Q: How does a binder grip a surface where greasy helical side chains lie beside acidic ones and a polar loop? The target is a VOC family protein from Actinomycetota, and the binder is a nanobody.

Target: MVSFIKSVTFDCREPLRVAAFWAEALGSNVDEDSTPNRAWVEAAGWGGPSLWFIRVPEGKVAKNRQHFDLRPTSNAAEEVRRLVALGARVIQEGGGLVVMADPEGNEFCVE

Starting nanobody: EVQLVESGGGLVQAGGSLRLSCVASGITIGKHTMAWYRQPPGNERDWVATIVLEVTMYADSVKGRFTVSRDNAKNTLYLQMNSLEPEDTATYYCWDRRSDIWGQGTLVTVSS

Folding the sequences together gives this model.
Amino acid sequence: MVSFIKSVTFDCREPLRVAAFWAEALGSNVDEDSTPNRAWVEAAGWGGPSLWFIRVPEGKVAKNRQHFDLRPTSNAAEEVRRLVALGARVIQEGGGLVVMADPEGNEFCVE
Amino acid sequence: EVQLVESGGGLVQAGGSLRLSCVASGITIGKHTMAWYRQPPGNERDWVATIVLEVTMYADSVKGRFTVSRDNAKNTLYLQMNSLEPEDTATYYCWDRRSDIWGQGTLVTVSS
Repeated sequence: MVSFIKSVTFDCREPLRVAAFWAEALGSNVDEDSTPNRAWVEAAGWGGPSLWFIRVPEGKVAKNRQHFDLRPTSNAAEEVRRLVALGARVIQEGGGLVVMADPEGNEFCVE
Repeated sequence: EVQLVESGGGLVQAGGSLRLSCVASGITIGKHTMAWYRQPPGNERDWVATIVLEVTMYADSVKGRFTVSRDNAKNTLYLQMNSLEPEDTATYYCWDRRSDIWGQGTLVTVSS
């Protein structure tokens, strides 16, 4: 018997805001029992893990050593614009990918 | 069984205000993620606003002018539209993410 990844947990300052961002980015739901101190995004139909967001007092101080790679289902430039409207920002472009940050500064790629 | 019915559209002068309502039946919308979209004449459906629990998010074109909210006692989602511009002319739809149900839409026309 082996294990599977049940969830990915992020420490953050504003769990509801960052959970809302990822739920909208991935087309999933924020769990209805979420609170300002603890929120989670249901696993979408893509078979991946759920996402958890736990409030902590400390801020991000260095680049993360893990990140998601998102594959847009449509035009990548349009997806980047959508993600910015949801609260992301662009960090870097080039080489066929866009490096972005979520509302808490967590880096991810769109490719 | 799930049904969303929008209302409150109509003709309004530029600079005016309207409040759209989306009444839900067959579900309790209290904590559902819900959104407003709009389809301008001859164009594709565009995202307007989303409400996720207490978090609201808006398209850049409507930030500061539109407010999404809900009244759980009436099982109703609202869109308050202020400082309307001719570019806001569209059919407005509400959408519930969990059920993936759309309303039939309500037309808003903003005249110069």

A: It has to cover nonpolar surface without leaving buried charges unpartnered. The structures and binding effects here may be plausible, but all are computed, not measured. Numbering is sequential along each chain, not an antibody scheme.

The target's helices supply Leu16, Arg17, Ala20, Phe21, Glu24 and Leu86, which the binder approaches mainly with CDR2. Binder CDR1 and CDR3 meet the target loop from Gly27 to Ser34.

Q: Is Val55Tyr, in the binder's CDR2, worth making?

A: Probably not; binding is predicted to fall sharply. Valine lies against target Leu16, Arg17 and Ala20. Tyrosine loses Ala20, and binder Glu54 leaves Leu16. New contacts elsewhere do not compensate, so the hydroxyl-bearing ring may fit this patch poorly.

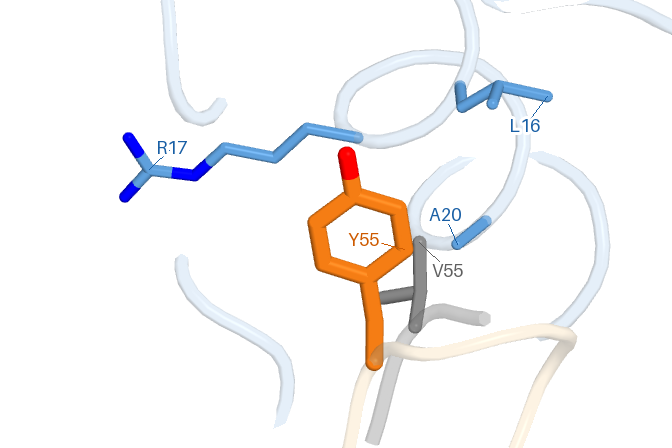
Val55Tyr near target Leu16, Arg17 and Ala20, with the old side chain gray, the new one orange and target residues blue. In every panel, a dashed line is a polar contact in that particular model; the text goes by what most predictions agree on, which may be fewer bonds.

Q: Does the His32Arg+Met57Phe variant retain less affinity than the incumbent, our best design so far?

A: No, it is predicted to hold more, and both mutations carry forward. Binder position 32, in CDR1, only grazes target Glu32 before and after. In CDR2, Phe57 keeps methionine's contacts with target Ala20, Glu24 and Leu86 and adds Phe21. Fuller packing is a plausible cause, but neither mutation can be credited alone.

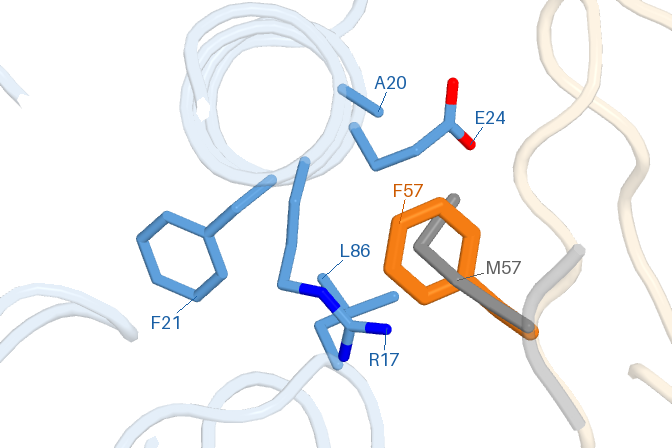
Met57Phe with target Arg17, Ala20, Phe21, Glu24 and Leu86.

Q: Tell me whether Arg97Glu, in CDR3, gains or loses affinity.

A: It loses a great deal, by prediction. Arg97 forms a salt bridge with target Glu24 and a hydrogen bond to the Ser28 backbone. The variant cannot be placed reliably, so its contacts are unknown, but setting an acid against an acid probably causes repulsion.

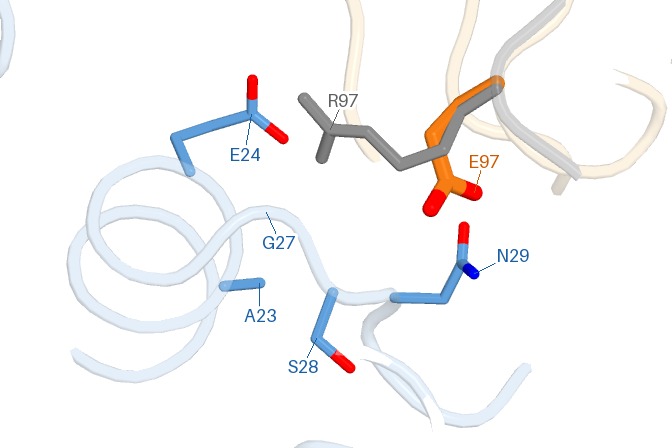
Arg97Glu laid onto the earlier design's pose, with target Ala23, Glu24, Gly27, Ser28 and Asn29.

Q: Would Thr33Asn, in CDR1, be worth it?

A: Probably not; weaker binding is expected. Threonine only brushes target Glu24 and Asn29, whereas asparagine hydrogen-bonds to Asn29 and the Ser28 backbone. Binder Val55 loses Leu16, but the contacts give no clear explanation. New hydrogen bonds need not repay the cost of shedding water.

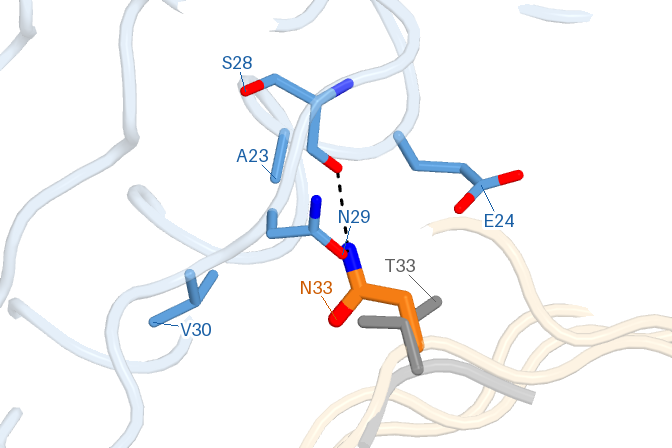
Thr33Asn with target Ala23, Glu24, Ser28, Asn29 and Val30.

Q: Does Val55Phe retain less affinity than the incumbent?

A: No, about the same is predicted, and valine stays. Phenylalanine keeps target Leu16, Arg17 and Ala20, while contacts elsewhere come and go. A ring evidently can fit, which suggests that tyrosine's trouble lies in its hydroxyl.

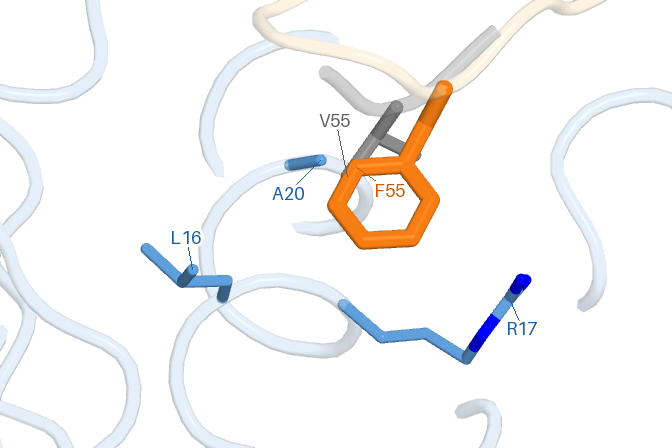
Val55Phe with target Leu16, Arg17 and Ala20.

Q: Does Lys31Arg, in CDR1, gain or lose affinity?

A: It gains predicted affinity and joins the incumbent. Lysine hydrogen-bonds to the backbone of target Glu32; arginine bonds to the backbone of both Glu32 and Ser34. Its broad guanidinium group seems suited to spanning the loop's carbonyls. Binder Trp47, in the framework, also regains contact with target Leu86.

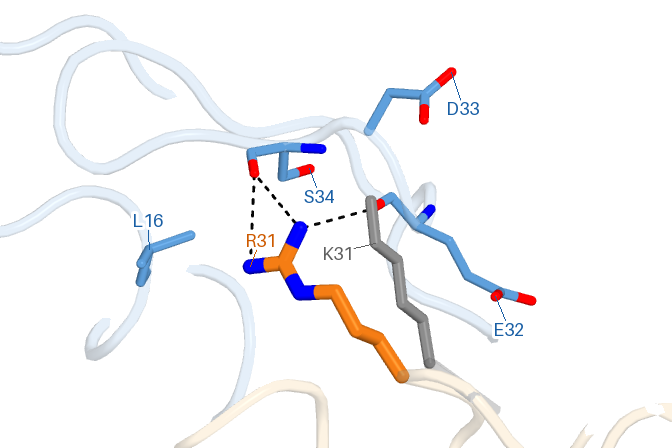
Lys31Arg with target Leu16, Glu32, Asp33 and Ser34.

Q: What about Phe57Ile? Worth it?

A: Probably not; a large drop in binding is predicted. Isoleucine keeps target Ala20 and Leu86 but loses Phe21 and Glu24, and binder Val52 also leaves Glu24. A shorter, branched side chain apparently cannot cover the helix as the flat ring does.

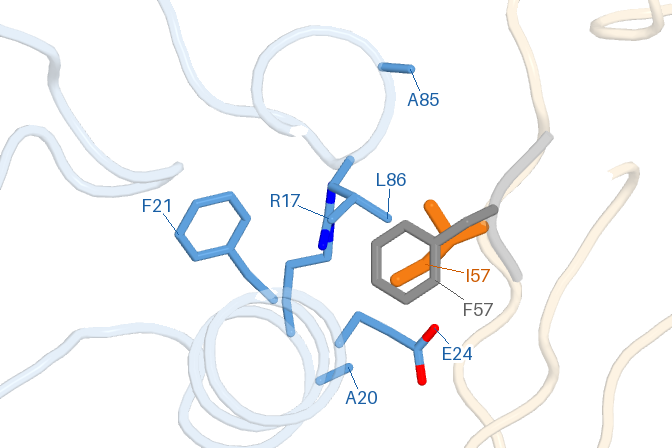
Phe57Ile with target Arg17, Ala20, Phe21, Glu24, Ala85 and Leu86.

Q: Does Thr33Ser hold less affinity than the incumbent?

A: No, it is modelled to hold more, and this variant becomes the incumbent. Where threonine had only glancing contact, serine hydrogen-bonds to target Glu24. Binder Arg31 and Arg32 also engage target Glu32 more, though Arg97 loses its bond to Ser28. Removing the methyl may let the hydroxyl settle against the carboxylate.

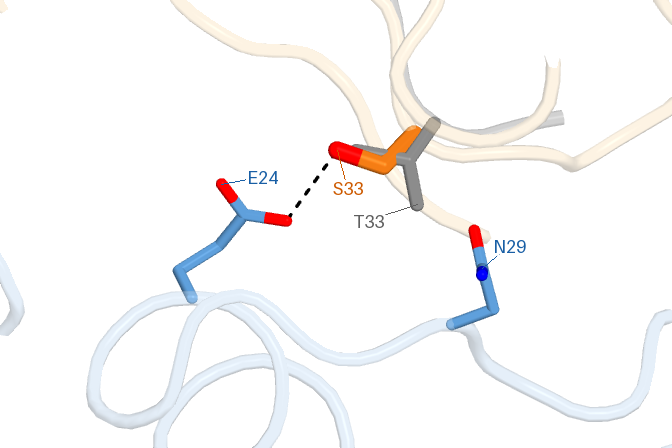
Thr33Ser with target Glu24 and Asn29.

Q: Tell me whether Ser33Ile gains or loses affinity.

A: It loses heavily in the prediction. Isoleucine touches target Asn29 and Val30 but cannot replace the hydrogen bond to Glu24. Binder Leu53 also loses target Leu16 and Ser34, suggesting that the added bulk disturbs its neighbours.

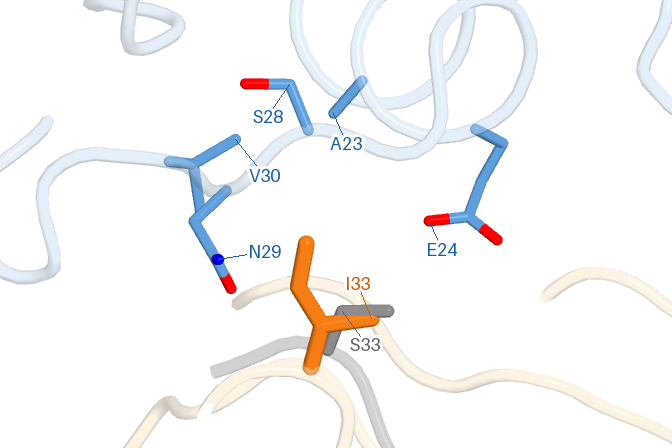
Ser33Ile with target Ala23, Glu24, Ser28, Asn29 and Val30.

Q: Is Phe57Ala worth trying?

A: Probably not; binding is expected to fall. Alanine reaches only target Leu86, giving up Ala20 and Glu24. The contacts do not explain why it costs less than isoleucine; perhaps an awkward shape is worse here than a gap.

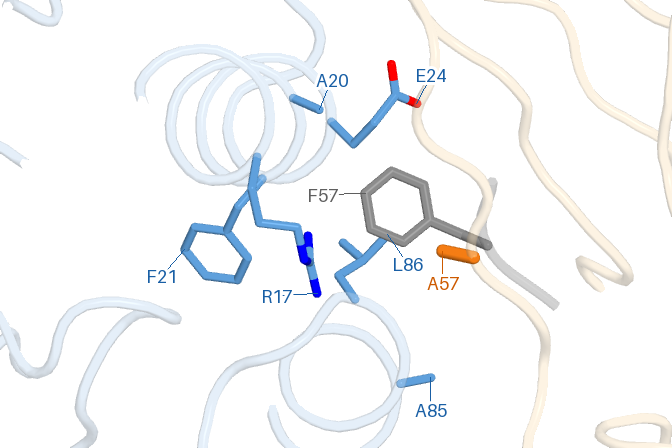
Phe57Ala with target Arg17, Ala20, Phe21, Glu24, Ala85 and Leu86.

Q: Does Arg31Asn retain less affinity than the incumbent?

A: Yes, less is predicted. Asparagine still bonds to the backbone of target Glu32 but no longer to Ser34. Binder Arg32 and Arg98 form new salt bridges with target Glu32, yet these seem not to replace the lost reach and charge.

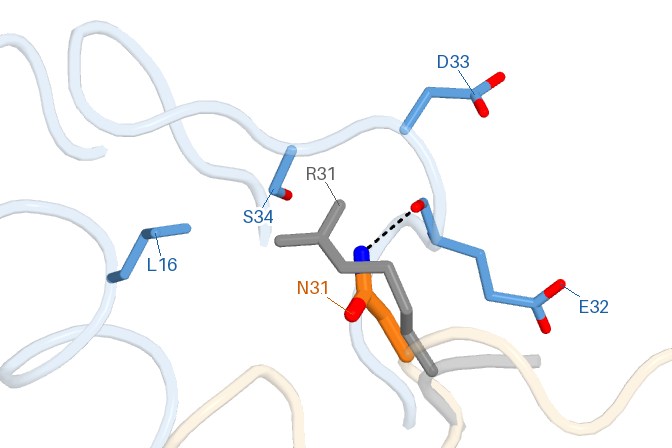
Arg31Asn with target Leu16, Glu32, Asp33 and Ser34.

Q: Does Val52Ala+Arg98Leu gain or lose affinity?

A: It loses much of its predicted affinity. In CDR2, Ala52 keeps target Val30 but loses Ala20 and Glu24. In CDR3, Leu98 keeps Asn29 but forfeits the salt bridge to Glu42 and the hydrogen bond to the Val30 backbone. Binder Ser33 also loses its bond to Glu24. Either mutation could be responsible, or both.

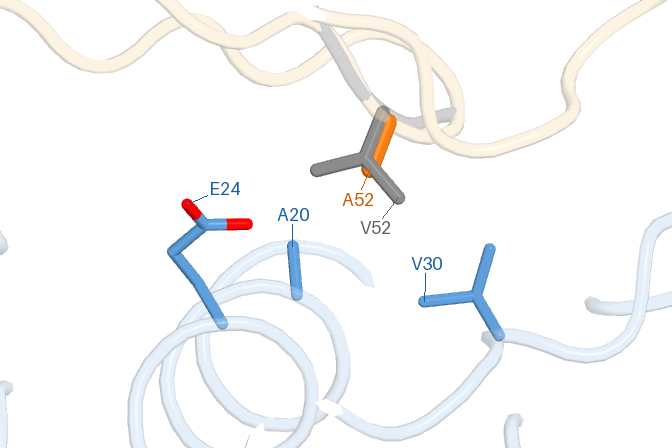
Val52Ala with target Ala20, Glu24 and Val30.

Q: And Arg31His, is that worthwhile?

A: Probably not; far weaker binding is predicted. Histidine makes only faint contact with target Glu32, and arginine's hydrogen bonds to the loop disappear. The short, mostly neutral ring seems unable to make even the bond that lysine and asparagine manage.

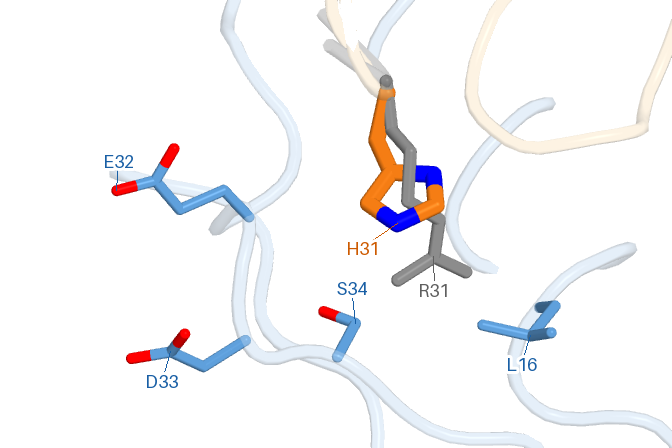
Arg31His with target Leu16, Glu32, Asp33 and Ser34.

Q: Does Leu53Glu, in CDR2, retain less affinity than the incumbent?

A: Yes, much less by prediction. Leucine nestles against target Leu16, Val30 and Ser34. Glutamate loses Ser34 and puts a charge beside greasy side chains, near an already acidic loop. That mismatch may also explain why binder Arg31 and Arg32 lose some contact with target Glu32.

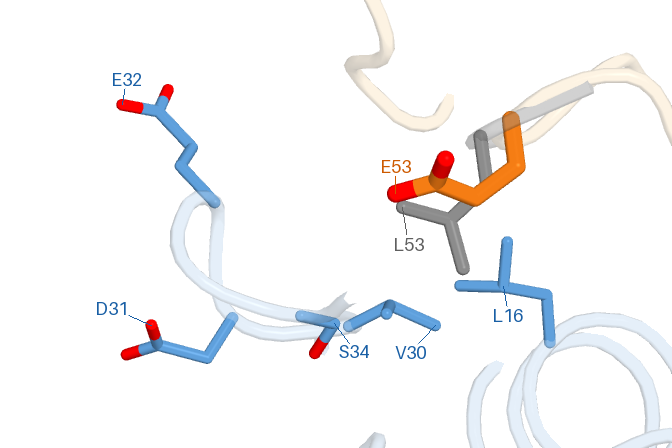
Leu53Glu with target Leu16, Val30, Asp31, Glu32 and Ser34.

Q: Tell me whether Leu53Ile gains or loses affinity.

A: It loses predicted affinity, though less than glutamate does. Isoleucine keeps target Leu16 and Val30 but also misses Ser34, and binder Arg98 loses its bond to Val30. The chemistry is still nonpolar, so branching closer to the backbone is the likely drawback.

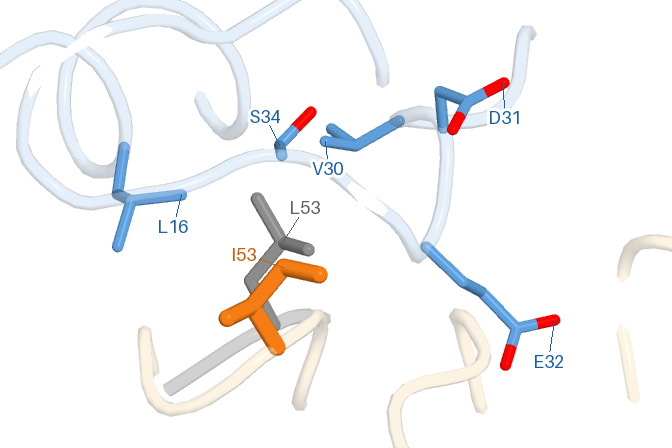
Leu53Ile with target Leu16, Val30, Asp31, Glu32 and Ser34.

Q: Is Ser33Asn worth it?

A: Probably not; binding is predicted to weaken. Asparagine keeps the hydrogen bond to target Glu24 and adds one to the Ser28 backbone, while binder Val52 loses Glu24. Since serine outdoes threonine, isoleucine and asparagine, small size seems to matter more than extra bonds.

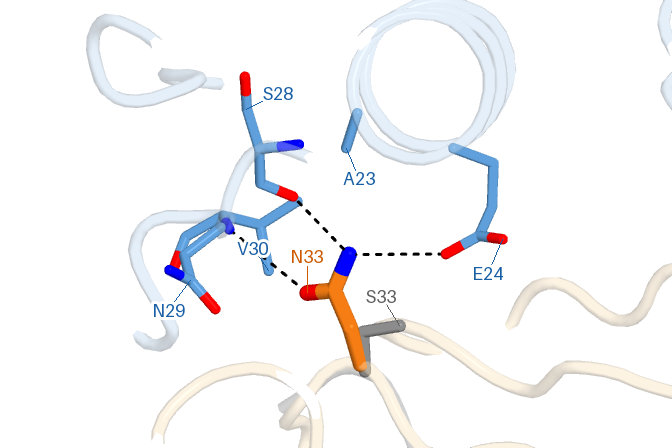
Ser33Asn with target Ala23, Glu24, Ser28, Asn29 and Val30.

Q: Which design comes out best overall?

A: The one carrying Lys31Arg+His32Arg+Thr33Ser+Met57Phe. It has a confidently modelled interface and is predicted to bind far better than the start.

Final nanobody: EVQLVESGGGLVQAGGSLRLSCVASGITIGRRSMAWYRQPPGNERDWVATIVLEVTFYADSVKGRFTVSRDNAKNTLYLQMNSLEPEDTATYYCWDRRSDIWGQGTLVTVSS

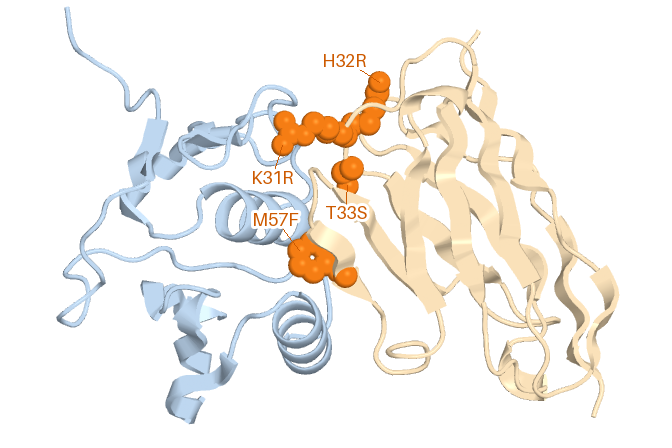
The whole final complex, with the target pale blue, the binder pale orange and the side chains that differ from the start as orange spheres.

Q: What does this target want from a binder?

A: Against the target's loop and acids, the predictions favor long, positive donors. Binder Arg31 spans the backbone of Glu32 and Ser34, and Arg97 pairs with Glu24, which also accepts a hydrogen bond from the small Ser33.

Against the helices, they favor nonpolar side chains of matching shape: binder Phe57 over Ala20, Glu24 and Leu86, Leu53 between Leu16 and the loop, and valine or phenylalanine at 55. Binder Val52 and Arg98, the partner of target Glu42, look worth keeping, though they are only changed together. The separate value of Arg32 is unknown.

The predictions argue against glutamate at binder positions 53 and 97, shorter side chains at 31 and 57, tyrosine at 55, isoleucine at 53, and anything bulkier than serine at 33.